# Nanobody substitutions against a bacterial XRE-family antidote protein

Target, a plasmid maintenance system antidote protein of the XRE family, from Bacteria: MPIPRHPGRVLVEDILEPLGVTQTAFASHLGWTFARLNEITNARRGITPDSALSLSEAIPGTTPEFWMDRQRDWDLHMARPSHATGTPFPFDPEKQAEHSIRAVVERWTAPDLRKD

Starting nanobody, the first baseline, numbered sequentially along the chain: QVQLVESGGGLVQAGGSLRLSCAVSGRTVSDVNAGWFRQAPGKEREFVATIAPGEGSTLYADSVKGRFTISRDTAKNMVFLQMNSLKIEDTALYYCAVFEITPDYYSGTLTVTFYWGQGTQVTVSS

Folding the sequences together gives this model.
């Protein structure tokens, strides 16, 4: 599995550098300040959904999901080394909420075992 | 199969005009980035003009602004470069190109793929 890159690094390395596009020109096209774009390309600022929408519109062939997936993978990669391991919640299937708006899904593998 | 065939180059006097054409097959011209690039002897290939997919926003190198116009014809699936007020410095081999960007969701990479024509020579004489 490849090591994830920050979406800003993907933008610079895969698009701007190979195509000779300056950050100034690209930020101007997006209607962003240079600082906003520069912080993203230097991995100091993450991609929001609005940023992902704007990037996908500027770069046909990409999707907002592509950009958000890069951010998700980066955030998890950066979080794992320092994350303290948690424990599973001890669900008790014999206890049910007095009031619930959600259906519990039950599947019957042997219908003749069920009594009404 | 993507193919690009340029035409319209030739010898022209300074101050004259030429229209370059590029027939595109294997892609719909309005769905891709299309452009013109040029290379003079002993120099690196340089950007001249591009036209974006969809609405067709254009971009020009500073050296050709106001003199050159990129356009496309979706019915004929062609790209054009109208070159006016030609200068000796415009002498070069002119390439049509289309390019597209493809994501790989597994690797998280974007690949830029260029498809190049064979080039058509423009020679501007005094």
């Amino acid at each position: 599995m490849p090591i994830p890159r920050h979406p800003g690094r993907v933008l610079v390395e895969d698009i701007l550098e190979p195509l000779g596009v300056t950050q100034t020109a690209f930020a101007s096209h997006l209607g962003w300040t240079f600082a906003r774009l520069n912080e993203i390309t230097n991995a100091r600022r993450g991609i929001t959904p609005d940023s992902a929408l704007s990037l996908s519109e500027a770069i046909p062939g990409t999707t907002p999901e592509f950009w958000m997936d890069r951010q998700r993978d980066w955030d998890l990669h950066m979080a794992r080394p320092s994350h303290a391991t948690g424990t599973p919640f001890p669900f008790d299937p014999e206890k049910q909420a007095e009031h619930s708006i959600r259906a519990v899904v039950e599947r019957w593998t042997a219908p003749d075992l069920r009594k009404d | 199969q993507v193919q690009l065939v340029e035409s319209g180059g030739g010898l022209v006097q300074a101050g004259g005009s030429l229209r370059l054409s590029c027939a595109v097959s294997g892609r719909t011209v309005s769905d891709v980035n299309a452009g013109w690039f040029r290379q003079a002897p002993g120099k690196e290939r340089e950007f001249v003009a591009t036209i974006a997919p969809g609405e067709g926003s254009t971009l020009y190198a500073d050296s050709v602004k106001g003199r050159f116009t990129i356009s496309r014809d979706t019915a004929k699936n062609m790209v054009f470069l109208q070159m006016n007020s030609l200068k000796i410095e415009d002498t070069a081999l002119y390439y049509c190109a289309v390019f597209e960007i493809t994501p790989d969701y597994y690797s998280g990479t974007l690949t830029v793929t260029f498809y190049w024509g064979q080039g058509t020579q423009v020679t501007v004489s005094s």

The structures here are computed, not measured, and so is every effect reported: each one rests on how a structure prediction model scores the interface.

## S57N, Y105N and L110I

Due to S to N at position 57 (CDR2), Y to N at position 105 and L to I at position 110 (both CDR3), the interaction is predicted to be reinforced. All three carry forward. Y105 sits against the target's F66 and hydrogen-bonds to T63. N105 instead hydrogen-bonds to D69 and R70, while its backbone keeps a bond to R70. I110 stays in the greasy pocket of V10, I15, F66 and W67, losing L110's contacts with D14's side chain and T62 but not the backbone bond to D14. N57 only comes near the target's E57. A likely reason is that a small polar side chain suits the charged D69/R70 patch better than a bulky ring, though the three effects can't be separated.

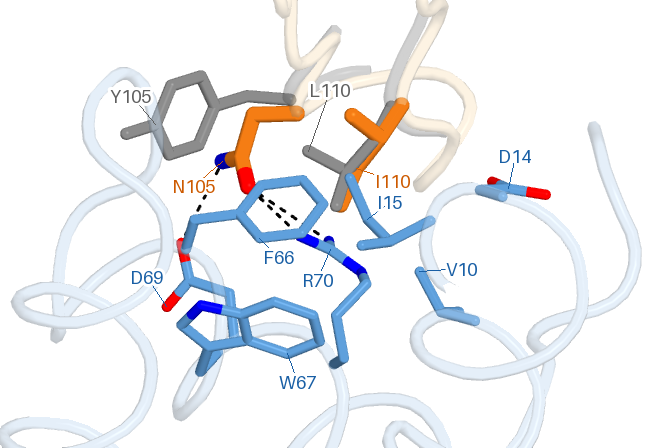
Y105N and L110I, with the old side chains in gray, the new ones in orange and target residues including D14, F66, D69 and R70 in blue. Dashes in these pictures mark polar contacts in a single prediction; the text goes by what most predictions agree on, which may be fewer bonds.

## I101F and V112I

Swapped into the baseline, I to F at position 101 and V to I at position 112, both in CDR3, are expected to boost binding to the target. Both carry forward. I101 touches the target's I15 and I59; F101 keeps those and adds L19. V112 makes only light contact with D14, I15 and L19, whereas I112 sits firmly against P18 and L19. I110 also picks up T62. The probable reason is size: both new side chains are larger and still hydrophobic, on a hydrophobic surface. Which one matters more is unknown.

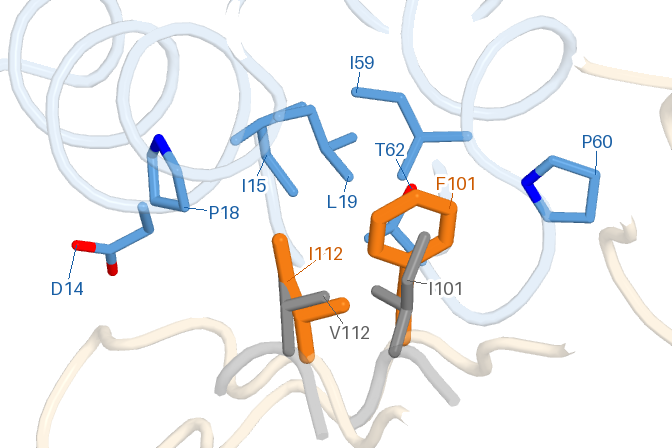
I101F and V112I beside target residues I15, P18, L19 and I59.

## L59V and N105F

For binding to the target, L to V at position 59 (CDR2) together with N to F at position 105 is predicted to be neutral, so the baseline stays put. L59 rests on the target's V21, and the shorter V59 loses that contact. F105 gives up the side-chain hydrogen bonds to D69 and R70 but lies against E65, F66 and D69, and its backbone still bonds to R70. Perhaps the ring's new contacts offset the lost polar ones, but with two changes at once that is only a guess.

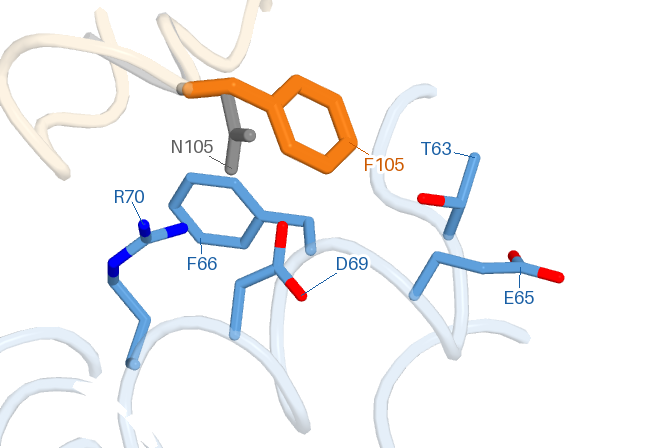
N105F near target residues E65, F66, D69 and R70.

## P103F and G108Q

So here's the deal with the P to F at position 103 plus G to Q at position 108 variant: it is predicted to bind the target far worse, and it's dropped. In the baseline, P103 nestles against the target's G61 and F66, and G108 gives a backbone hydrogen bond to R5, both from CDR3. With the pair in place, the model no longer commits to any docked arrangement, so there are no new contacts worth reading. Both replacements are much bigger than what they replace, and crowding is a plausible cause. Either could be to blame.

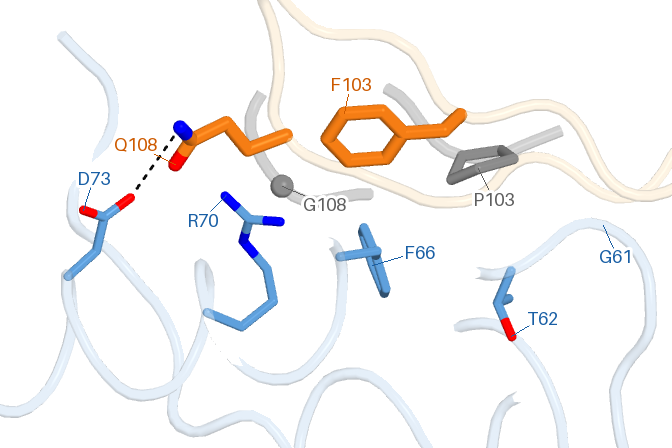
P103F and G108Q, drawn with target residues G61, T62, F66, R70 and D73.

## G108S and F114L

Due to G to S at position 108 and F to L at position 114, near the end of CDR3, the interaction is predicted to be undermined. The baseline stands. S108 looks good on paper: it keeps the backbone bond to R5 and adds a side-chain hydrogen bond to R70. Elsewhere, though, L114 loses F114's contact with L19, N105's backbone lets go of R70, and Y106 comes away from P2. The likeliest reading is that one new polar bond doesn't pay for those losses. The data don't say which substitution causes them.

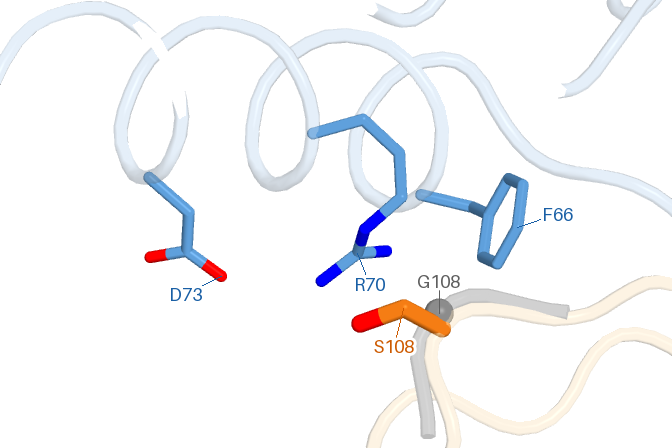
G108S beside target residues F66, R70 and D73.

## N105E, T109S and I110L

Swapped into the baseline, N to E at position 105, T to S at position 109 and I to L at position 110 are expected to impair binding severely. None is kept. N105 has its hydrogen bonds to D69 and R70, T109 grazes R5, D14 and F66, and I110 fills the pocket around V10, I15, T62, F66 and W67. The variant has no docked pose the model trusts. One suspect is charge, since E105 would put a negative group where N105 meets the negative D69. Three changes at once leave that unproven.

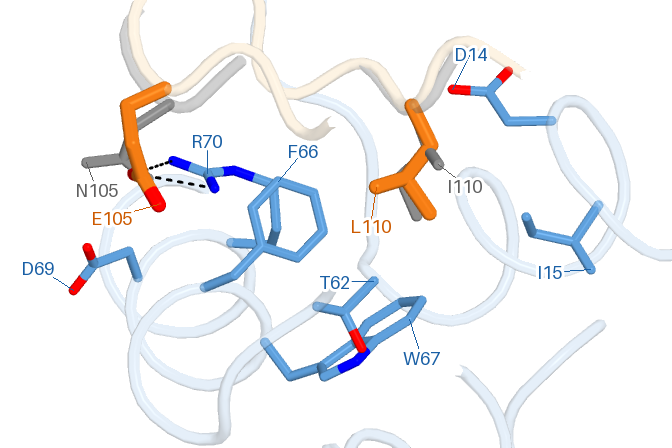
N105E and I110L, with target residues D14, I15, F66, W67, D69 and R70 among those drawn.

## P103K and T109Y

For binding to the target, P to K at position 103 with T to Y at position 109 is predicted to be strongly detrimental, so the baseline holds. P103 sits on G61 and F66; T109 has only light contact with R5, D14 and F66. Once again the predicted complex falls apart into uncertainty. A long, charged lysine is a poor match for the aromatic F66, and a tyrosine is far bulkier than a threonine, so either might be at fault.

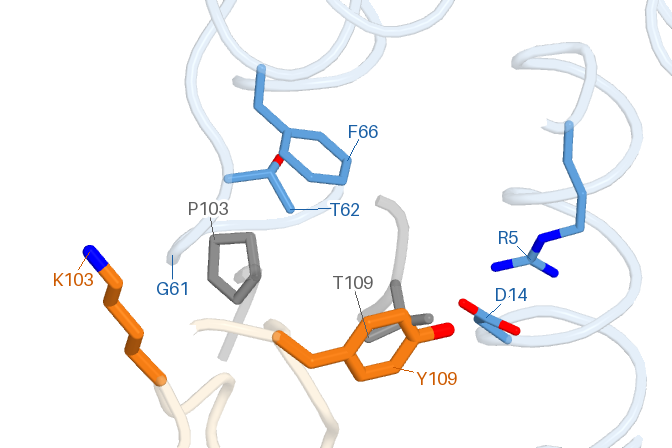
P103K and T109Y laid onto the earlier design's pose, near target residues R5, D14, G61, T62 and F66.

## S107D and G108R

So here's the deal with the S to D at position 107 plus G to R at position 108 variant: it is predicted to bind the target worse, and it goes no further. S107 only brushes P2, and D107 doesn't reach the target. R108 is busy: a salt bridge with D73, a side-chain hydrogen bond to P2's backbone, contacts with P4 and R70, and the backbone bond to R5 intact. But N105 loses its backbone bond to R70, and Y106 loses P2. R108 also sits close to R70, and that like-charge repulsion may offset some of the gain.

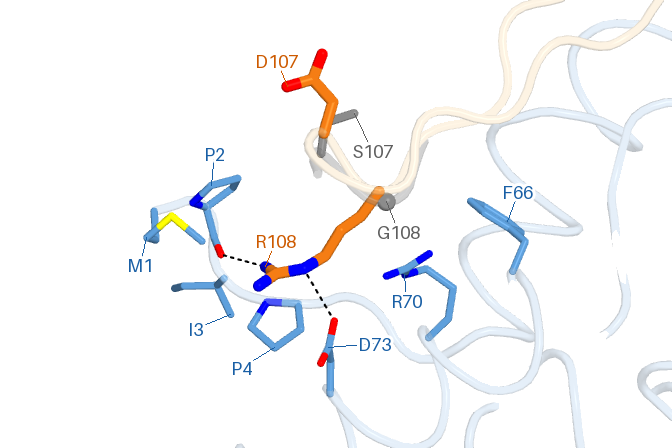
S107D and G108R near target residues P2, P4, R70 and D73.

## T58P

Due to T to P at position 58 in CDR2, the interaction is predicted to be greatly reinforced, and the substitution carries forward. It comes alone, so the credit is its own. Direct contact hardly changes: T58 has none that lasts, and P58 just skims H29. Its neighbor L59 gains A25, and F101 gains P60. Proline restricts the backbone, so it may hold the loop in a favorable shape, but the contacts alone don't account for so large an effect.

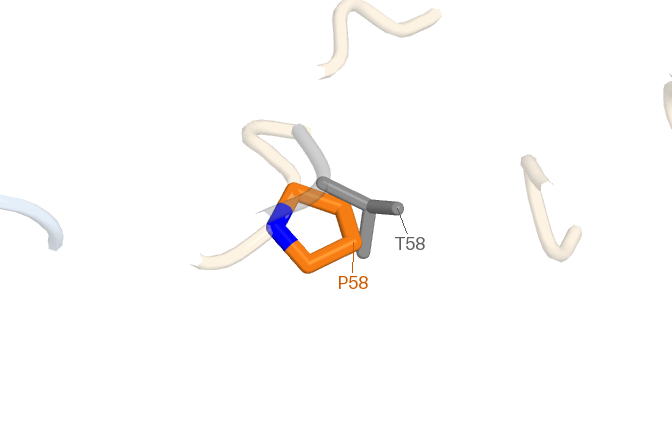
T58P in CDR2, with no target residue close enough to be drawn.

## F99Y

Swapped into the baseline, F to Y at position 99 in CDR3 is expected to impair binding to the target, so F99 stays. Both side chains rest on L19, and no contact is listed as lost. The only addition is a hydroxyl, and a polar group beside a leucine may carry a cost.

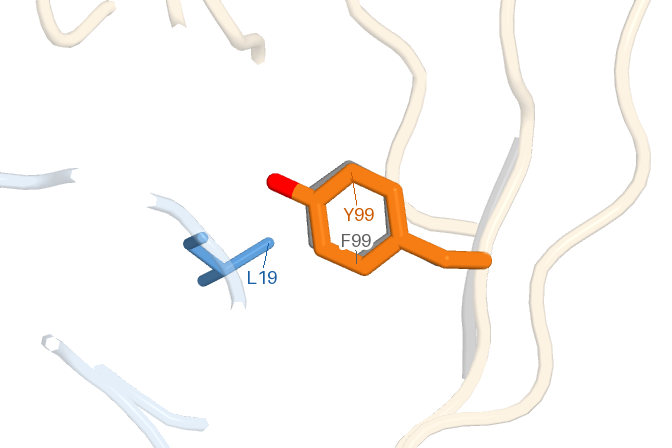
F99Y against the target's L19.

## V32A

For binding to the target, V to A at position 32 in CDR1 is predicted to be neutral, and the baseline is unchanged. Neither side chain has a lasting contact with the target, which fits with trimming it making little difference.

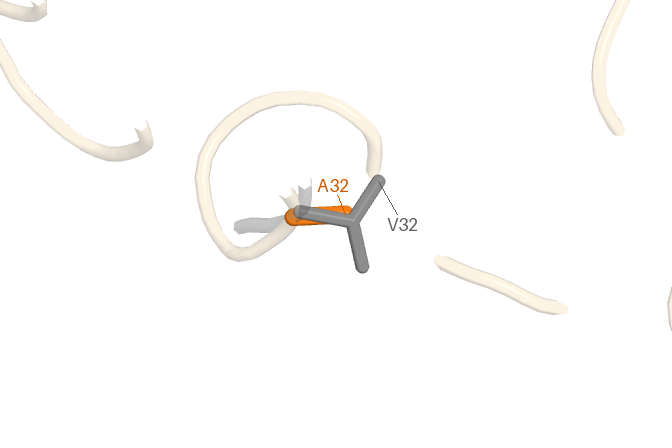
V32A in CDR1, with no target residue close enough to be drawn.

## N105Y and I110L

So here's the deal with the N to Y at position 105 plus I to L at position 110 variant: it is predicted to bind the target far worse, and it's discarded. These are the starting nanobody's own residues, placed back into a changed background. N105's bonds to D69 and R70 and I110's hydrophobic pocket contacts can no longer be traced, because the model has no settled pose. The starting design did dock with this pair, so the surroundings must matter, and the contacts don't show how.

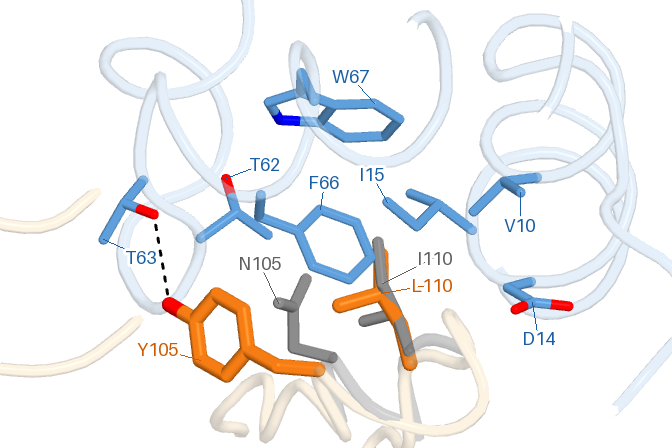
N105Y and I110L near target residues V10, I15, T63, F66 and W67, among others.

## T28S and G54N

Due to T to S at position 28 (CDR1) and G to N at position 54 (CDR2), the interaction is predicted to be reinforced. Both carry forward. Neither position has a lasting contact with the target before or after, so the interface offers no explanation, and the credit can't be divided.

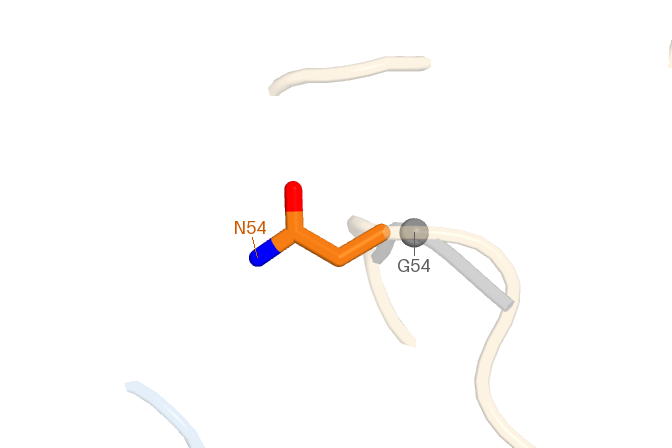
G54N in CDR2, with no target residue close enough to be drawn.

## Y106M

Swapped into the baseline, Y to M at position 106 in CDR3 is not expected to alter binding to the target, and Y106 remains. Y106 leans on P2, and M106 loses that contact. Since nothing else changes, this contact seems to contribute little.

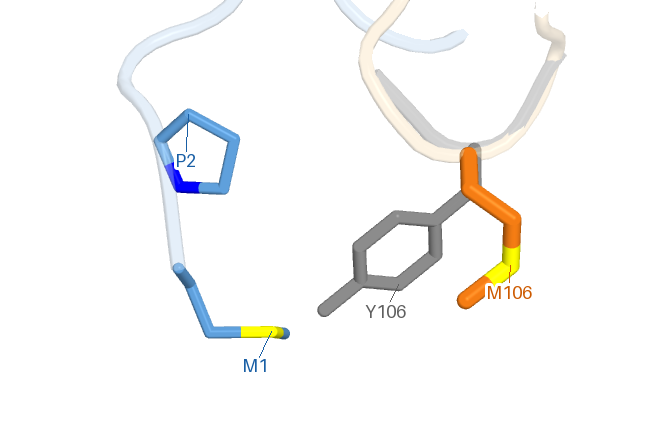
Y106M near target residues M1 and P2.

## F101Y and N105L

For binding to the target, F to Y at position 101 with N to L at position 105 is predicted to be neutral, so neither is adopted. Y101 keeps all of F101's contacts: I15, L19, I59 and P60. L105 gives up the bonds to D69 and R70 for a light touch on F66 and R70, and G108's backbone bond to R5 disappears too. Those polar bonds may therefore be worth less than they look, unless Y101 is compensating.

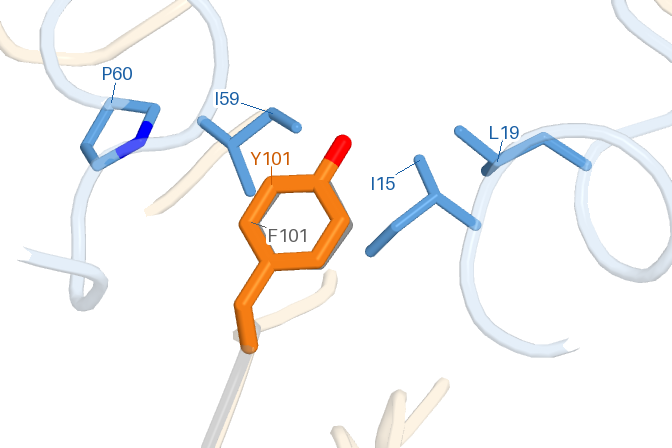
F101Y against target residues I15, L19, I59 and P60.

## F99Y, F101N and Y106R

So here's the deal with the F to Y at position 99, F to N at position 101 and Y to R at position 106 variant: it is predicted to bind the target far worse, and the baseline survives. F99 sits on L19, F101 covers I15, L19, I59 and P60, and Y106 touches P2. With all three replaced, no reliable pose remains. N101 is a strong suspect, being small and polar where a large aromatic ring meets hydrophobic residues, though F99Y is also predicted to hurt by itself.

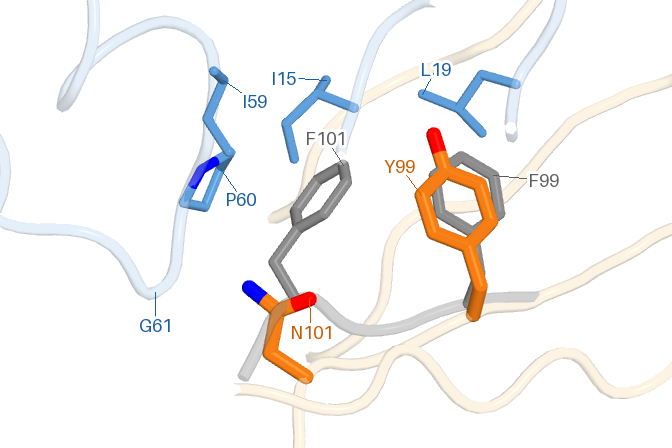
F99Y and F101N laid onto the earlier design's pose, near target residues I15, L19, I59, P60 and G61.

## The best design

The overall best is the candidate that added T28S and G54N, predicted to bind far better than the starting nanobody: QVQLVESGGGLVQAGGSLRLSCAVSGRSVSDVNAGWFRQAPGKEREFVATIAPNEGNPLYADSVKGRFTISRDTAKNMVFLQMNSLKIEDTALYYCAVFEFTPDNYSGTITITFYWGQGTQVTVSS

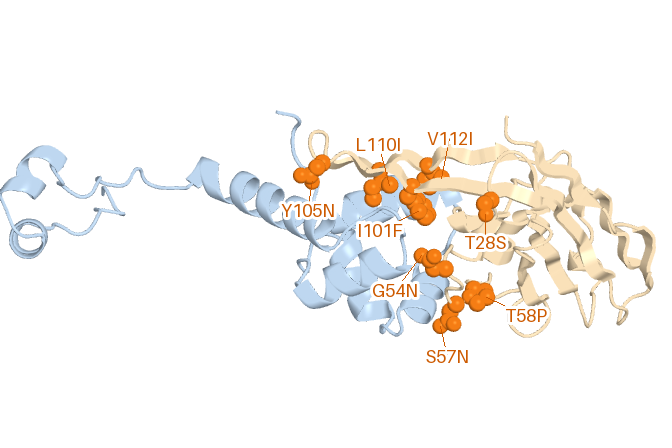
The whole final complex, with the target in pale blue, the binder in pale orange and the side chains that differ from the start as orange spheres.

## What this target wants from a binder

The predictions favor a hydrophobic CDR3 centered on the target's I15, L19, F66 and W67. Position 101 wants a large aromatic: F or Y holds the same contacts, while N appears only in a failed combination. Position 99 favors F over Y. Position 110 does best as I, and 112 as I, although both arrived alongside other changes.

At 105, N reaches D69 and R70, but F and L score about the same in combinations, so its side-chain bonds look useful rather than essential. E and Y there appear in failures shared with I110L.

Keep P103 and G108. Every replacement tried at either position lowers the prediction, always with a partner change, and extra polar contacts from S108 or R108 don't rescue it. Position 106 tolerates M.

Finally, look beyond direct contacts. P58 gives the clearest single gain while hardly meeting the target, so CDR2 loop positions deserve testing too.